# Nanobody mutations against a bacterial DUF4258 protein

A lysine on a helix, with histidines, leucines and a tyrosine for neighbours, marked the site addressed by this nanobody series. The target was a bacterial DUF4258 domain-containing protein, and the binder was a 121-residue VHH. All structures and outcomes here were computed, so each verdict reflects a predicted interface and none rests on a measured affinity.

Target sequence: MAIRYTIHARYKFDLLAQHGFPIREEQVVDVLLSPDTVIPQGDRFIAQKRISERHVLRVVYRKEEEDLIVITFYPGRRERYEGAL

Starting nanobody: QVQLQESGGGLVQPGGSLRLSCAASGFTFDDYEMSWVRQAPGEGREWVSSILPEGEFTYYADSVKGRFTIARDNVKNTLYLLMDSLKSDDTAVYYCARVDGDSFTGELDYWGQGTQVTVSS

A model of the two together, with the target as the first chain:
């Protein structure tokens, strides 16, 4: 199983860092392999995991055979993306 | 059906401003990252700007950074591009796009018909 990134997803590392929210590749991999939840959305999936007090990381991906293809990822506020606990 | 319809293009002098709009329907707009992409005559598509589903972060190509502003209204299901300090190099058809694949190469799931922006030179 390999994790691959679209060109857009590769640019997201730099784009998020430029906007004050640096995300490391190891964080994206951690969300894919050990998510808090996975939400299907059409022919793609969103893996989500808490990464701080206020934020989750959302990773949008599709499956190709045994591989995961990261389409995009972004931080989200926990209050928007997590249900009541 | 997913539909995206751009508007607000036109003819403008160098240094001028325009506001582009994109009306979205047929999908849950606030679940998707959205982009503006442009295509000048005889050239490939160029990514211009993107905005996250909640509008919490915005991204710009170097060629438009500081001059263009992307925004979204998730109540009205509308994407915007405010273009200031327009230059002749900005002349292109501008497309609204939903991010579903490799948007930097033009592999977009859905895009609109485009709106023409012409900066007189």
């Amino acid at each position: 199983m390999a994790i691959r990134y679209t060109i857009h997803a590769r640019y997201k590392f730099d784009l998020l860092a430029q906007h004050g929210f640096p995300i490391r590749e190891e964080q994206v991999v951690d969300v894919l392999l050990s998510p808090d939840t996975v939400i299907p959305q059409g022919d793609r999936f969103i893996a989500q995991k808490r990464i701080s007090e206020r934020h989750v990381l959302r990773v949008v991906y599709r499956k190709e055979e045994e591989d995961l293809i990261v389409i995009t990822f972004y931080p989200g506020r926990r209050e928007r993306y997590e249900g009541a606990l | 059906q997913v539909q995206l319809q751009e508007s607000g293009g036109g003819l403008v002098q160098p240094g001028g401003s325009l506001r582009l709009s994109c009306a979205a329907s047929g999908f849950t707009f606030d679940d998707y990252e959205m982009s503006w992409v442009r295509q000048a005559p005889g050239e490939g598509r160029e990514w211009v700007s993107s905005i996250l589903p909640e509008g919490e972060f915005t991204y710009y190509a170097d060629s438009v950074k500081g001059r263009f502003t992307i925004a979204r209204d998730n109540v009205k299901n509308t994407l915007y591009l405010l273009m200031d300090s327009l230059k002749s190099d900005d002349t292109a058809v501008y497309y609204c796009a939903r991010v579903d694949g490799d948007s930097f190469t033009g592999e977009l799931d859905y895009w609109g018909q485009g709106t023409q922006v012409t900066v007189s030179s």

Residues are numbered sequentially along each chain, without an antibody numbering scheme. In the starting model, that lysine, target Lys12, formed a salt bridge with Glu33 in the binder's first recognition loop, CDR1. CDR2 reached from target Leu15, Leu16 and His19 across to Tyr74, Pro75 and Arg80, while CDR3 met target Thr6, Ile7, His8, Tyr11 and Arg44. In each round, a script mutated the working design, meaning the best-ranked sequence up to that point.

## Round 1: p.Gly101Phe

Versus the working design, p.Gly101Phe was predicted to bind worse. Gly101 in CDR3 had only grazed target Ile71, and the phenylalanine variant could not be placed on the target with confidence. Glycine needs little room and permits unusual backbone angles, and the loop may have relied on either property. Gly101 stayed.

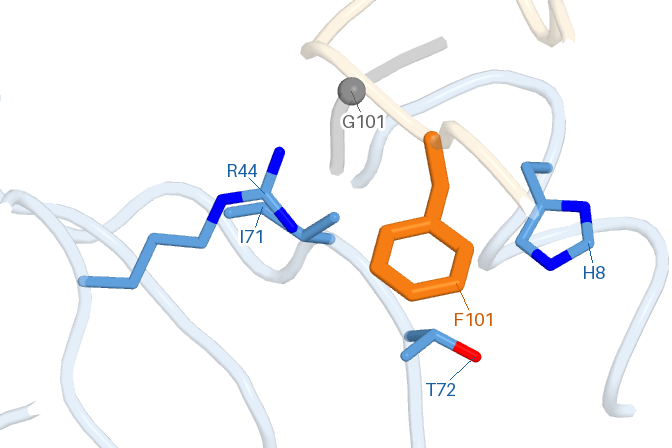
Close-up of p.Gly101Phe, with the old residue in gray, the new side chain in orange, and target His8, Arg44, Ile71 and Thr72 in blue. Here and below, any dashes link polar atoms that lie close in one sampled model; a bond that most other predictions lack is treated as absent in the text.

## Round 2: p.Asp31Phe

For p.Asp31Phe, the computed call was weakened binding. Asp31 in CDR1 had lain at the fringe of target Gln41, Tyr74 and Arg80, and the variant gave no reliable pose. Such light contacts did not explain the loss, although a negative charge near the arginine may have been useful. The mutation was dropped.

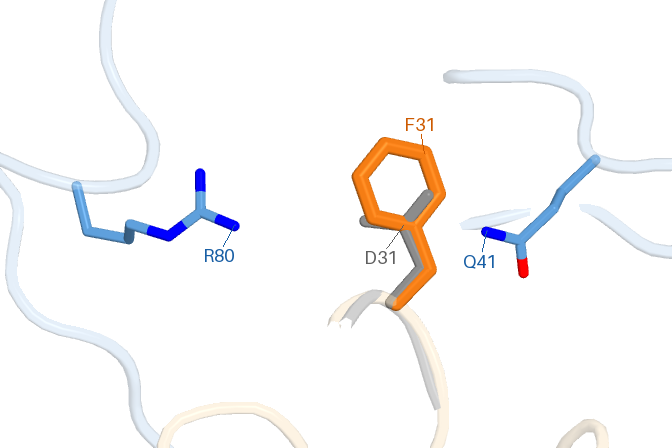
The p.Asp31Phe variant laid onto the earlier design's pose, beside target Gln41 and Arg80.

## Round 3: p.Tyr59Ser

The p.Tyr59Ser mutation weakened the modelled interaction with the target. Tyr59 in CDR2 had rested against Lys12, Leu15, Leu16 and His19 on the target helix. With serine, the binding geometry became uncertain, probably because so small a side chain could not cover the largely nonpolar surface under the ring. Tyr59 was retained.

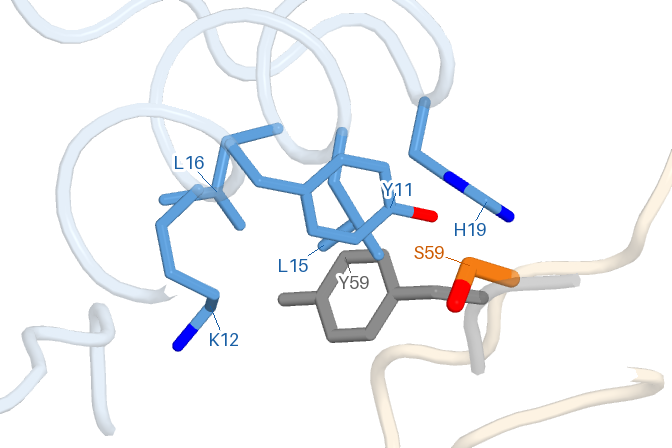
The site of p.Tyr59Ser, with target Tyr11, Lys12, Leu15, Leu16 and His19.

## Round 4: p.Gly101Leu

With p.Gly101Leu introduced, the predicted affinity fell. The glycine's faint contact with target Ile71 gave way to a complex that could not be modelled confidently. Leucine is smaller than phenylalanine and has no ring, so the difficulty at this CDR3 position seemed to extend beyond aromatics. The working design was unchanged.

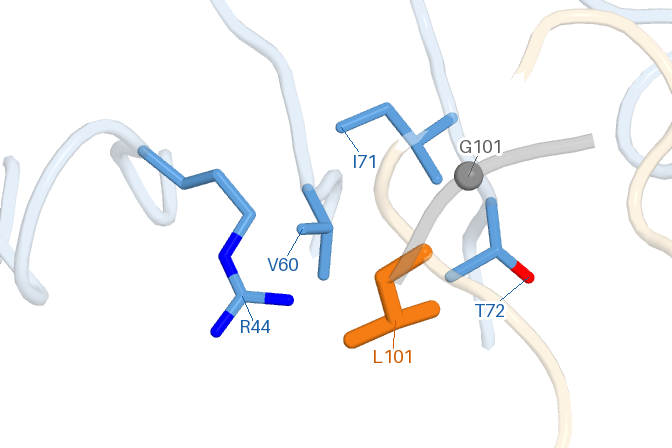
The site of p.Gly101Leu, with target Arg44, Val60, Ile71 and Thr72.

## Round 5: p.Gly101Glu

The p.Gly101Glu mutation was computed to be unfavorable for binding. Putting a charged side chain where glycine had brushed target Ile71 also left no dependable pose. Aromatic, aliphatic and acidic replacements had now all lost, which suggested a constraint on space or backbone shape. The binder kept Gly101.

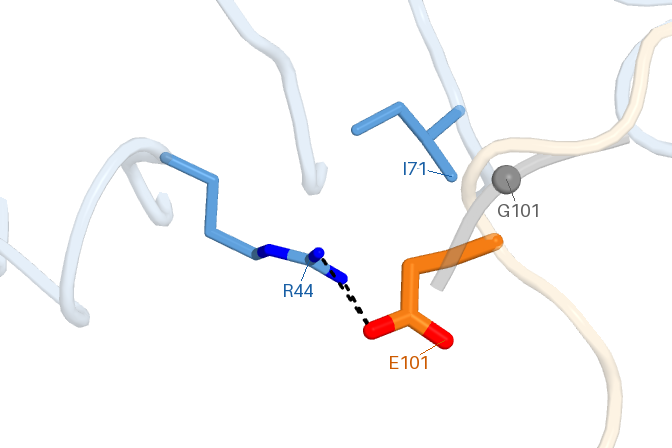
The site of p.Gly101Glu, with target Arg44 and Ile71.

## Round 6: p.Leu52Tyr

After p.Leu52Tyr, the expected affinity was lower. Leu52 in CDR2 had leaned on target Tyr74, whereas the tyrosine variant found no convincing placement. Two aromatic rings can pack well together, but the larger side chain may not have fitted here. The mutation was not carried forward.

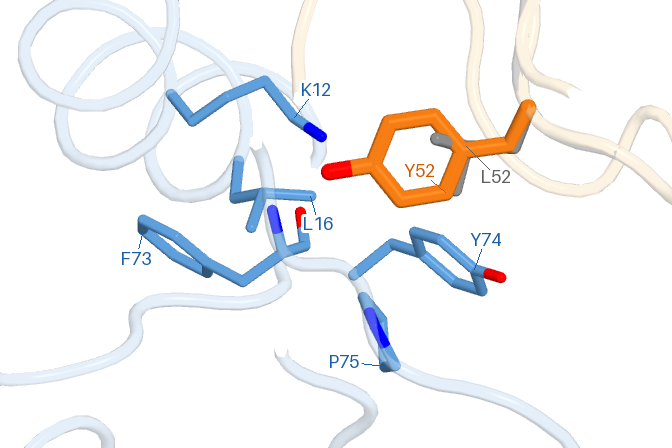
The p.Leu52Tyr variant laid onto the earlier design's pose, near target Lys12, Leu16, Phe73, Tyr74 and Pro75.

## Round 7: p.Leu52Asp

Compared with the working design, p.Leu52Asp was predicted to bind far better. Aspartate preserved the leucine's contact with target Tyr74 and added a salt bridge to target Lys12. The large gain probably came from a side chain compact enough to fit beside the ring while offering the lysine an opposite charge. This variant became the working design.

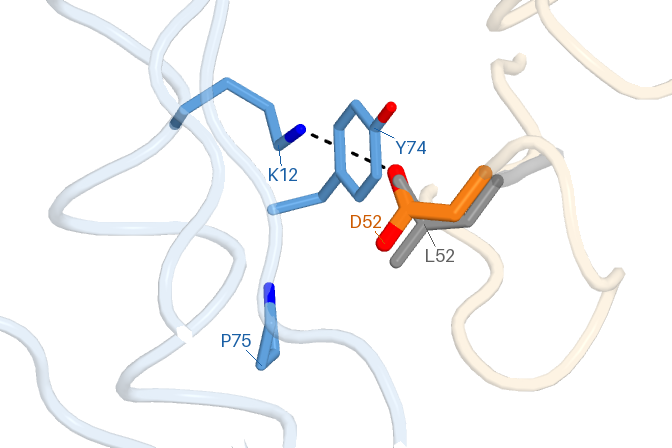
The site of p.Leu52Asp, with target Lys12, Tyr74 and Pro75.

## Round 8: p.Glu33Tyr

The computed call on p.Glu33Tyr was greatly weakened binding. Glu33 in CDR1 had hydrogen-bonded to target His8 and Thr72, packed against that histidine, and paired with target Lys12. The variant yielded no trustworthy complex. A bulky, neutral ring presumably could not reproduce the carboxylate's polar network, and Glu33 stayed.

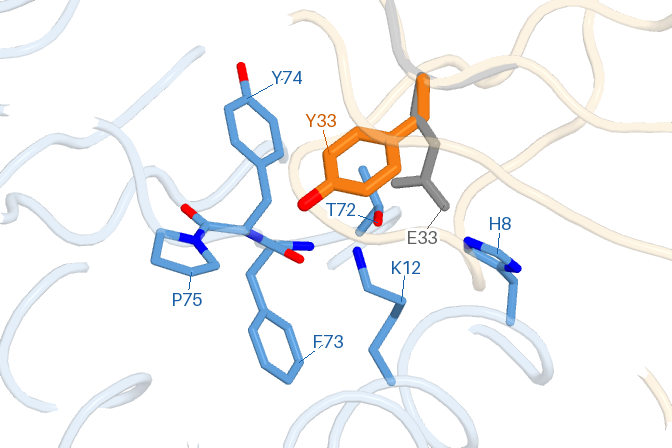
The p.Glu33Tyr variant laid onto the earlier design's pose, among target residues including His8, Lys12, Thr72 and Tyr74.

## Round 9: p.Asp30Val

The p.Asp30Val mutation strengthened the predicted interaction. Asp30 in CDR1 had paired with target Arg80 in the starting model, but it had no persistent target contact in the working design, and valine made none either. Elsewhere, binder Glu56 gained a hydrogen bond to target His55. The benefit may have been indirect, since contacts at the mutated position did not account for it. Val30 was carried forward alongside Asp52.

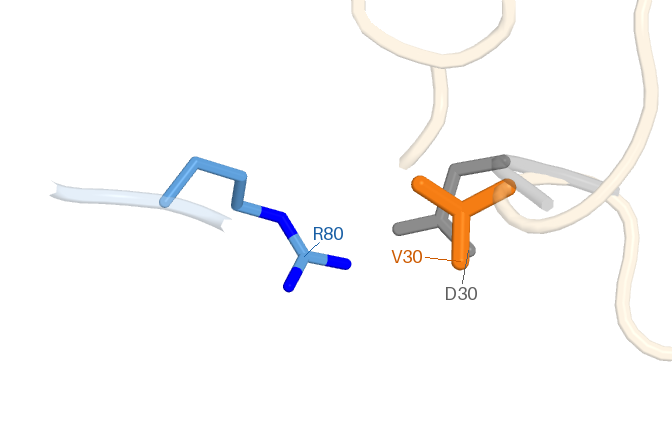
The site of p.Asp30Val, with target Arg80.

## Round 10: p.Glu33Arg

With p.Glu33Arg in place, the modelled affinity fell sharply. The binder's glutamate had linked target His8, Lys12 and Thr72, and the arginine variant had no reliable pose. A longer, positive side chain would be expected to repel the lysine and crowd its surroundings, on top of removing the salt bridge. The mutation was discarded.

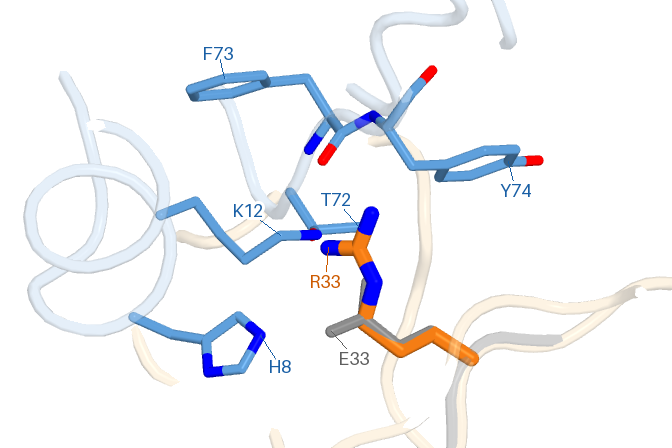
The p.Glu33Arg variant laid onto the earlier design's pose, near target His8, Lys12, Thr72, Phe73 and Tyr74.

## Round 11: p.Asp52Phe

The p.Asp52Phe mutation was strongly unfavorable for predicted binding. Binder Asp52 had bridged to target Lys12 while touching Tyr74, and with phenylalanine the nanobody's placement became uncertain. As with tyrosine earlier, the ring was plausibly too large, and this time it also displaced a useful charge. Asp52 remained.

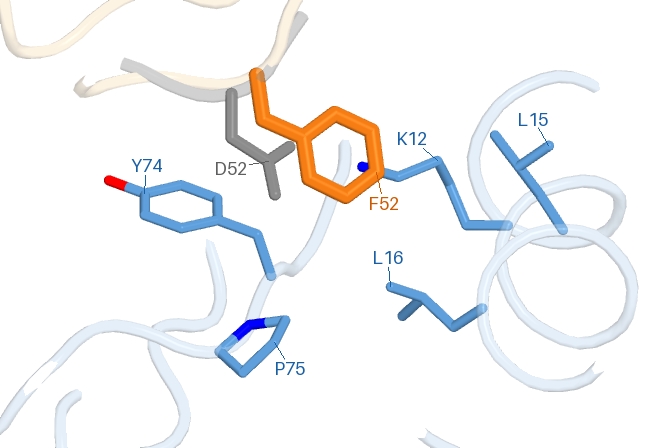
The site of p.Asp52Phe, with target Lys12, Leu15, Leu16, Tyr74 and Pro75.

## Round 12: p.Asp52Glu

After p.Asp52Glu, the computed affinity was lower. Glutamate still lay against target Tyr74, but the salt bridge to target Lys12 disappeared. Because the charge was the same, the likely cause was the extra methylene group, which could carry the carboxylate out of position. The working design kept the shorter acid.

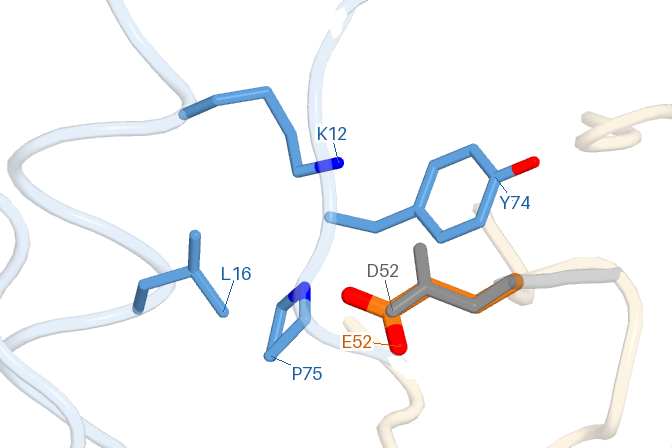
The site of p.Asp52Glu, with target Lys12, Leu16, Tyr74 and Pro75.

## Round 13: p.Ser35Phe

Against the working design, p.Ser35Phe was expected to bind worse. Ser35 in CDR1 had scarcely reached target His8. Phenylalanine packed against that histidine, and binder Glu33 now did too. However, binder Asp102 lost its contact with target Ile7 and its hydrogen bond to the His8 backbone, and framework Lys65 lost its bond to target Gln18. The added bulk seemed to buy local contact at the expense of the wider fit, so Ser35 stayed.

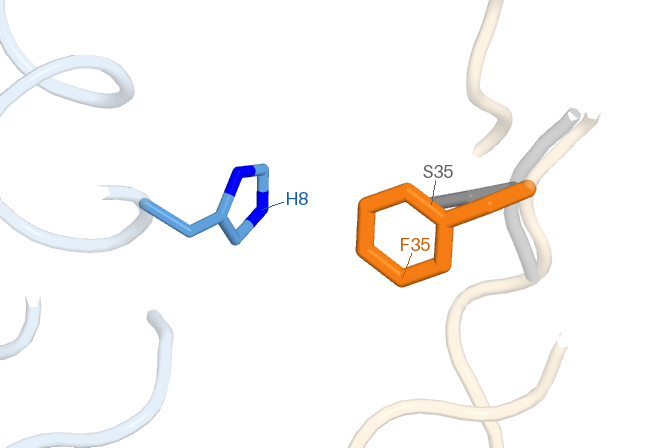
The site of p.Ser35Phe, with target His8.

## Round 14: p.Glu33Gln

For p.Glu33Gln, the prediction was much weaker binding. Glutamine nearly matches glutamate in shape and can still form hydrogen bonds, yet no confident arrangement replaced the binder's network with target His8, Lys12 and Thr72. Together with the tyrosine and arginine results, this pointed to a need for the carboxylate itself. Glu33 was retained.

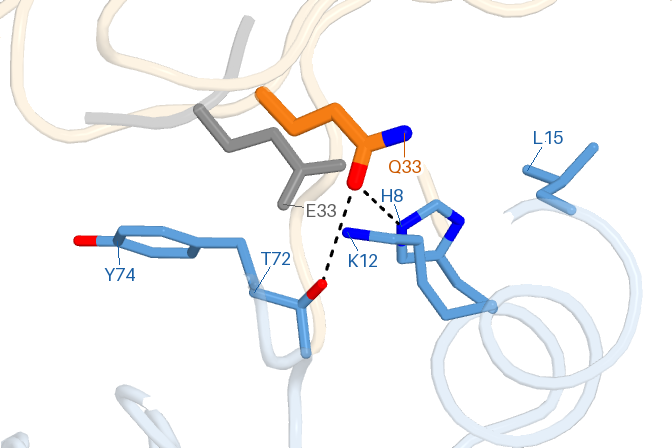
The site of p.Glu33Gln, with target His8, Lys12, Leu15, Thr72 and Tyr74.

## Round 15: p.Tyr32Asn

The p.Tyr32Asn mutation weakened the computed interaction. Tyr32 in CDR1 had packed against target Gln41 and Arg44, while asparagine offered a hydrogen bond to Arg44 instead. Binder Arg98 came close to that same arginine, bringing like charges together, and binder Glu33 shifted its packing from target Thr72 to His8. The hydrogen bonds from binder Lys65 to target Gln18 and from binder Asp102 to the target His8 backbone were lost. The new bond apparently did not repay these changes, and Tyr32 stayed.

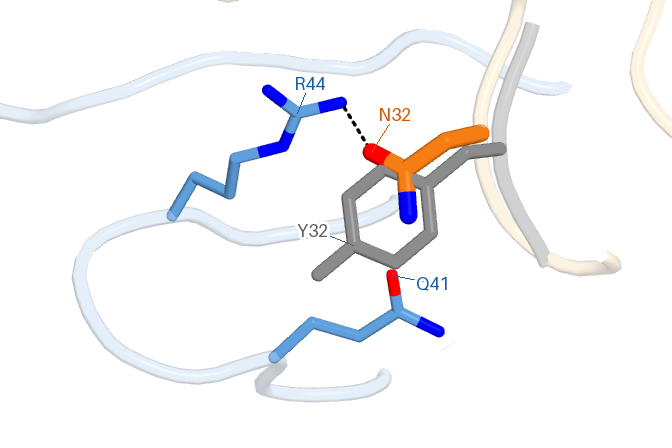
The site of p.Tyr32Asn, with target Gln41 and Arg44.

## Round 16: p.Val99Ile

With p.Val99Ile introduced, the predicted affinity dropped. This CDR3 position kept its backbone hydrogen bond to target Arg44, but its side-chain contact moved from target Thr72 to His8. Binder Glu33 also stopped packing against Thr72, and binder Asp102 lost its bond to the His8 backbone. A single extra carbon appeared enough to disturb a close fit. Val99 was kept.

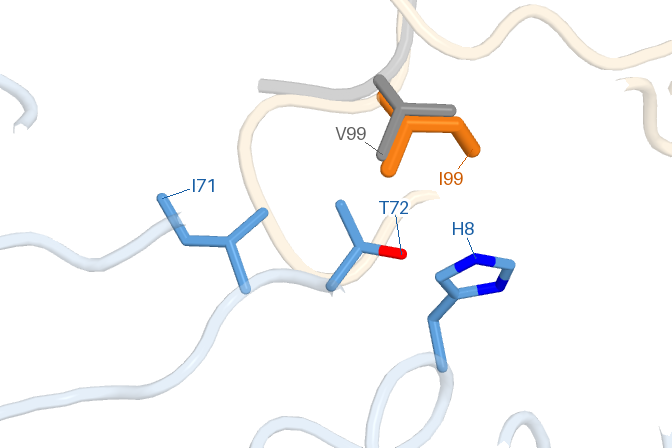
The site of p.Val99Ile, with target His8, Ile71 and Thr72.

## Round 17: p.Ser103Pro

After p.Ser103Pro, the modelled affinity was higher. Ser103 in CDR3 had only skimmed target His8, whereas proline sat against it. Contacts with target Arg44 also rearranged: the backbone hydrogen bond passed from binder Val99 to Asp100, the salt bridge passed from binder Asp100 to Asp109, and binder Tyr32 no longer packed there. Asp109 also drew near the like-charged target Asp43. Proline may have helped both by covering the histidine and by restricting the loop's backbone. The mutation was carried forward.

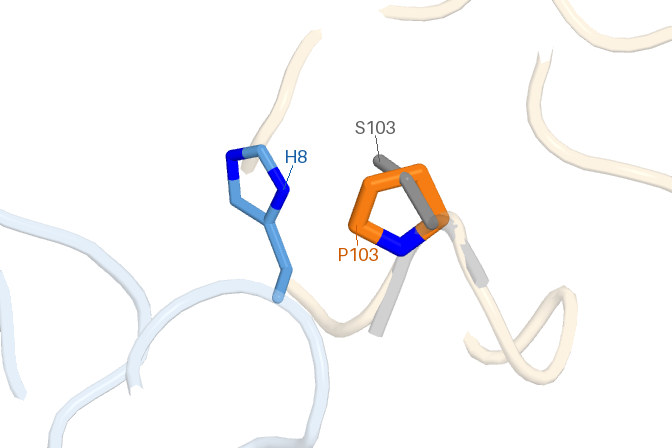
The site of p.Ser103Pro, with target His8.

## Combined mutations: p.Asp30Val/p.Leu52Asp/p.Ser103Pro

The best design overall carried p.Asp30Val/p.Leu52Asp/p.Ser103Pro. It was predicted to bind far better than the starting nanobody, and its interface was modelled with confidence.

Final nanobody: QVQLQESGGGLVQPGGSLRLSCAASGFTFVDYEMSWVRQAPGEGREWVSSIDPEGEFTYYADSVKGRFTIARDNVKNTLYLLMDSLKSDDTAVYYCARVDGDPFTGELDYWGQGTQVTVSS

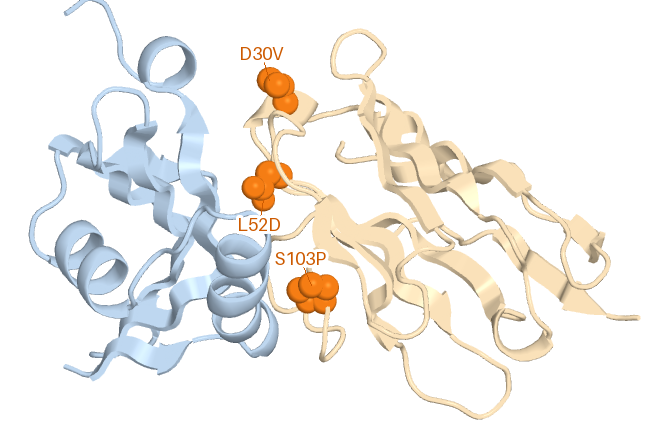
The whole final complex, with the target in pale blue, the binder in pale orange, and the side chains changed by p.Asp30Val/p.Leu52Asp/p.Ser103Pro as orange spheres.

## What the target wants from a binder

Above all, the predictions favored well-placed acids around target Lys12. Binder position 33 did best with glutamate, which also hydrogen-bonded to target His8 and Thr72. Binder position 52 did best with aspartate, which reached the lysine while resting against target Tyr74. Both charge and length seemed to matter, since even glutamine at 33 and glutamate at 52 lost ground.

Around that pair, the models favored aromatic cover from binder Tyr59 on the target helix and binder Tyr32 at target Gln41. In CDR3 they preferred valine at 99, glycine at 101 and proline at 103. Valine also outranked aspartate at binder position 30, without a direct contact to explain it. Binder Trp47, Pro53, Phe57 and Phe104 supplied further packing, and binder Asp31 and Glu54 paired with target Arg80, although of these only Asp31 was varied.

The predictions argued against removing or reversing the acids facing target Lys12, and against trading the binder's interface tyrosines for small polar residues. They also disfavored aromatic rings at binder positions 31, 33, 35 and 52, and added bulk at 99 or 101. The favored binder had closely fitted carboxylates at the lysine, rings over the neighbouring surface, and compact residues where CDR3 met the target's His8, Ile71 and Thr72.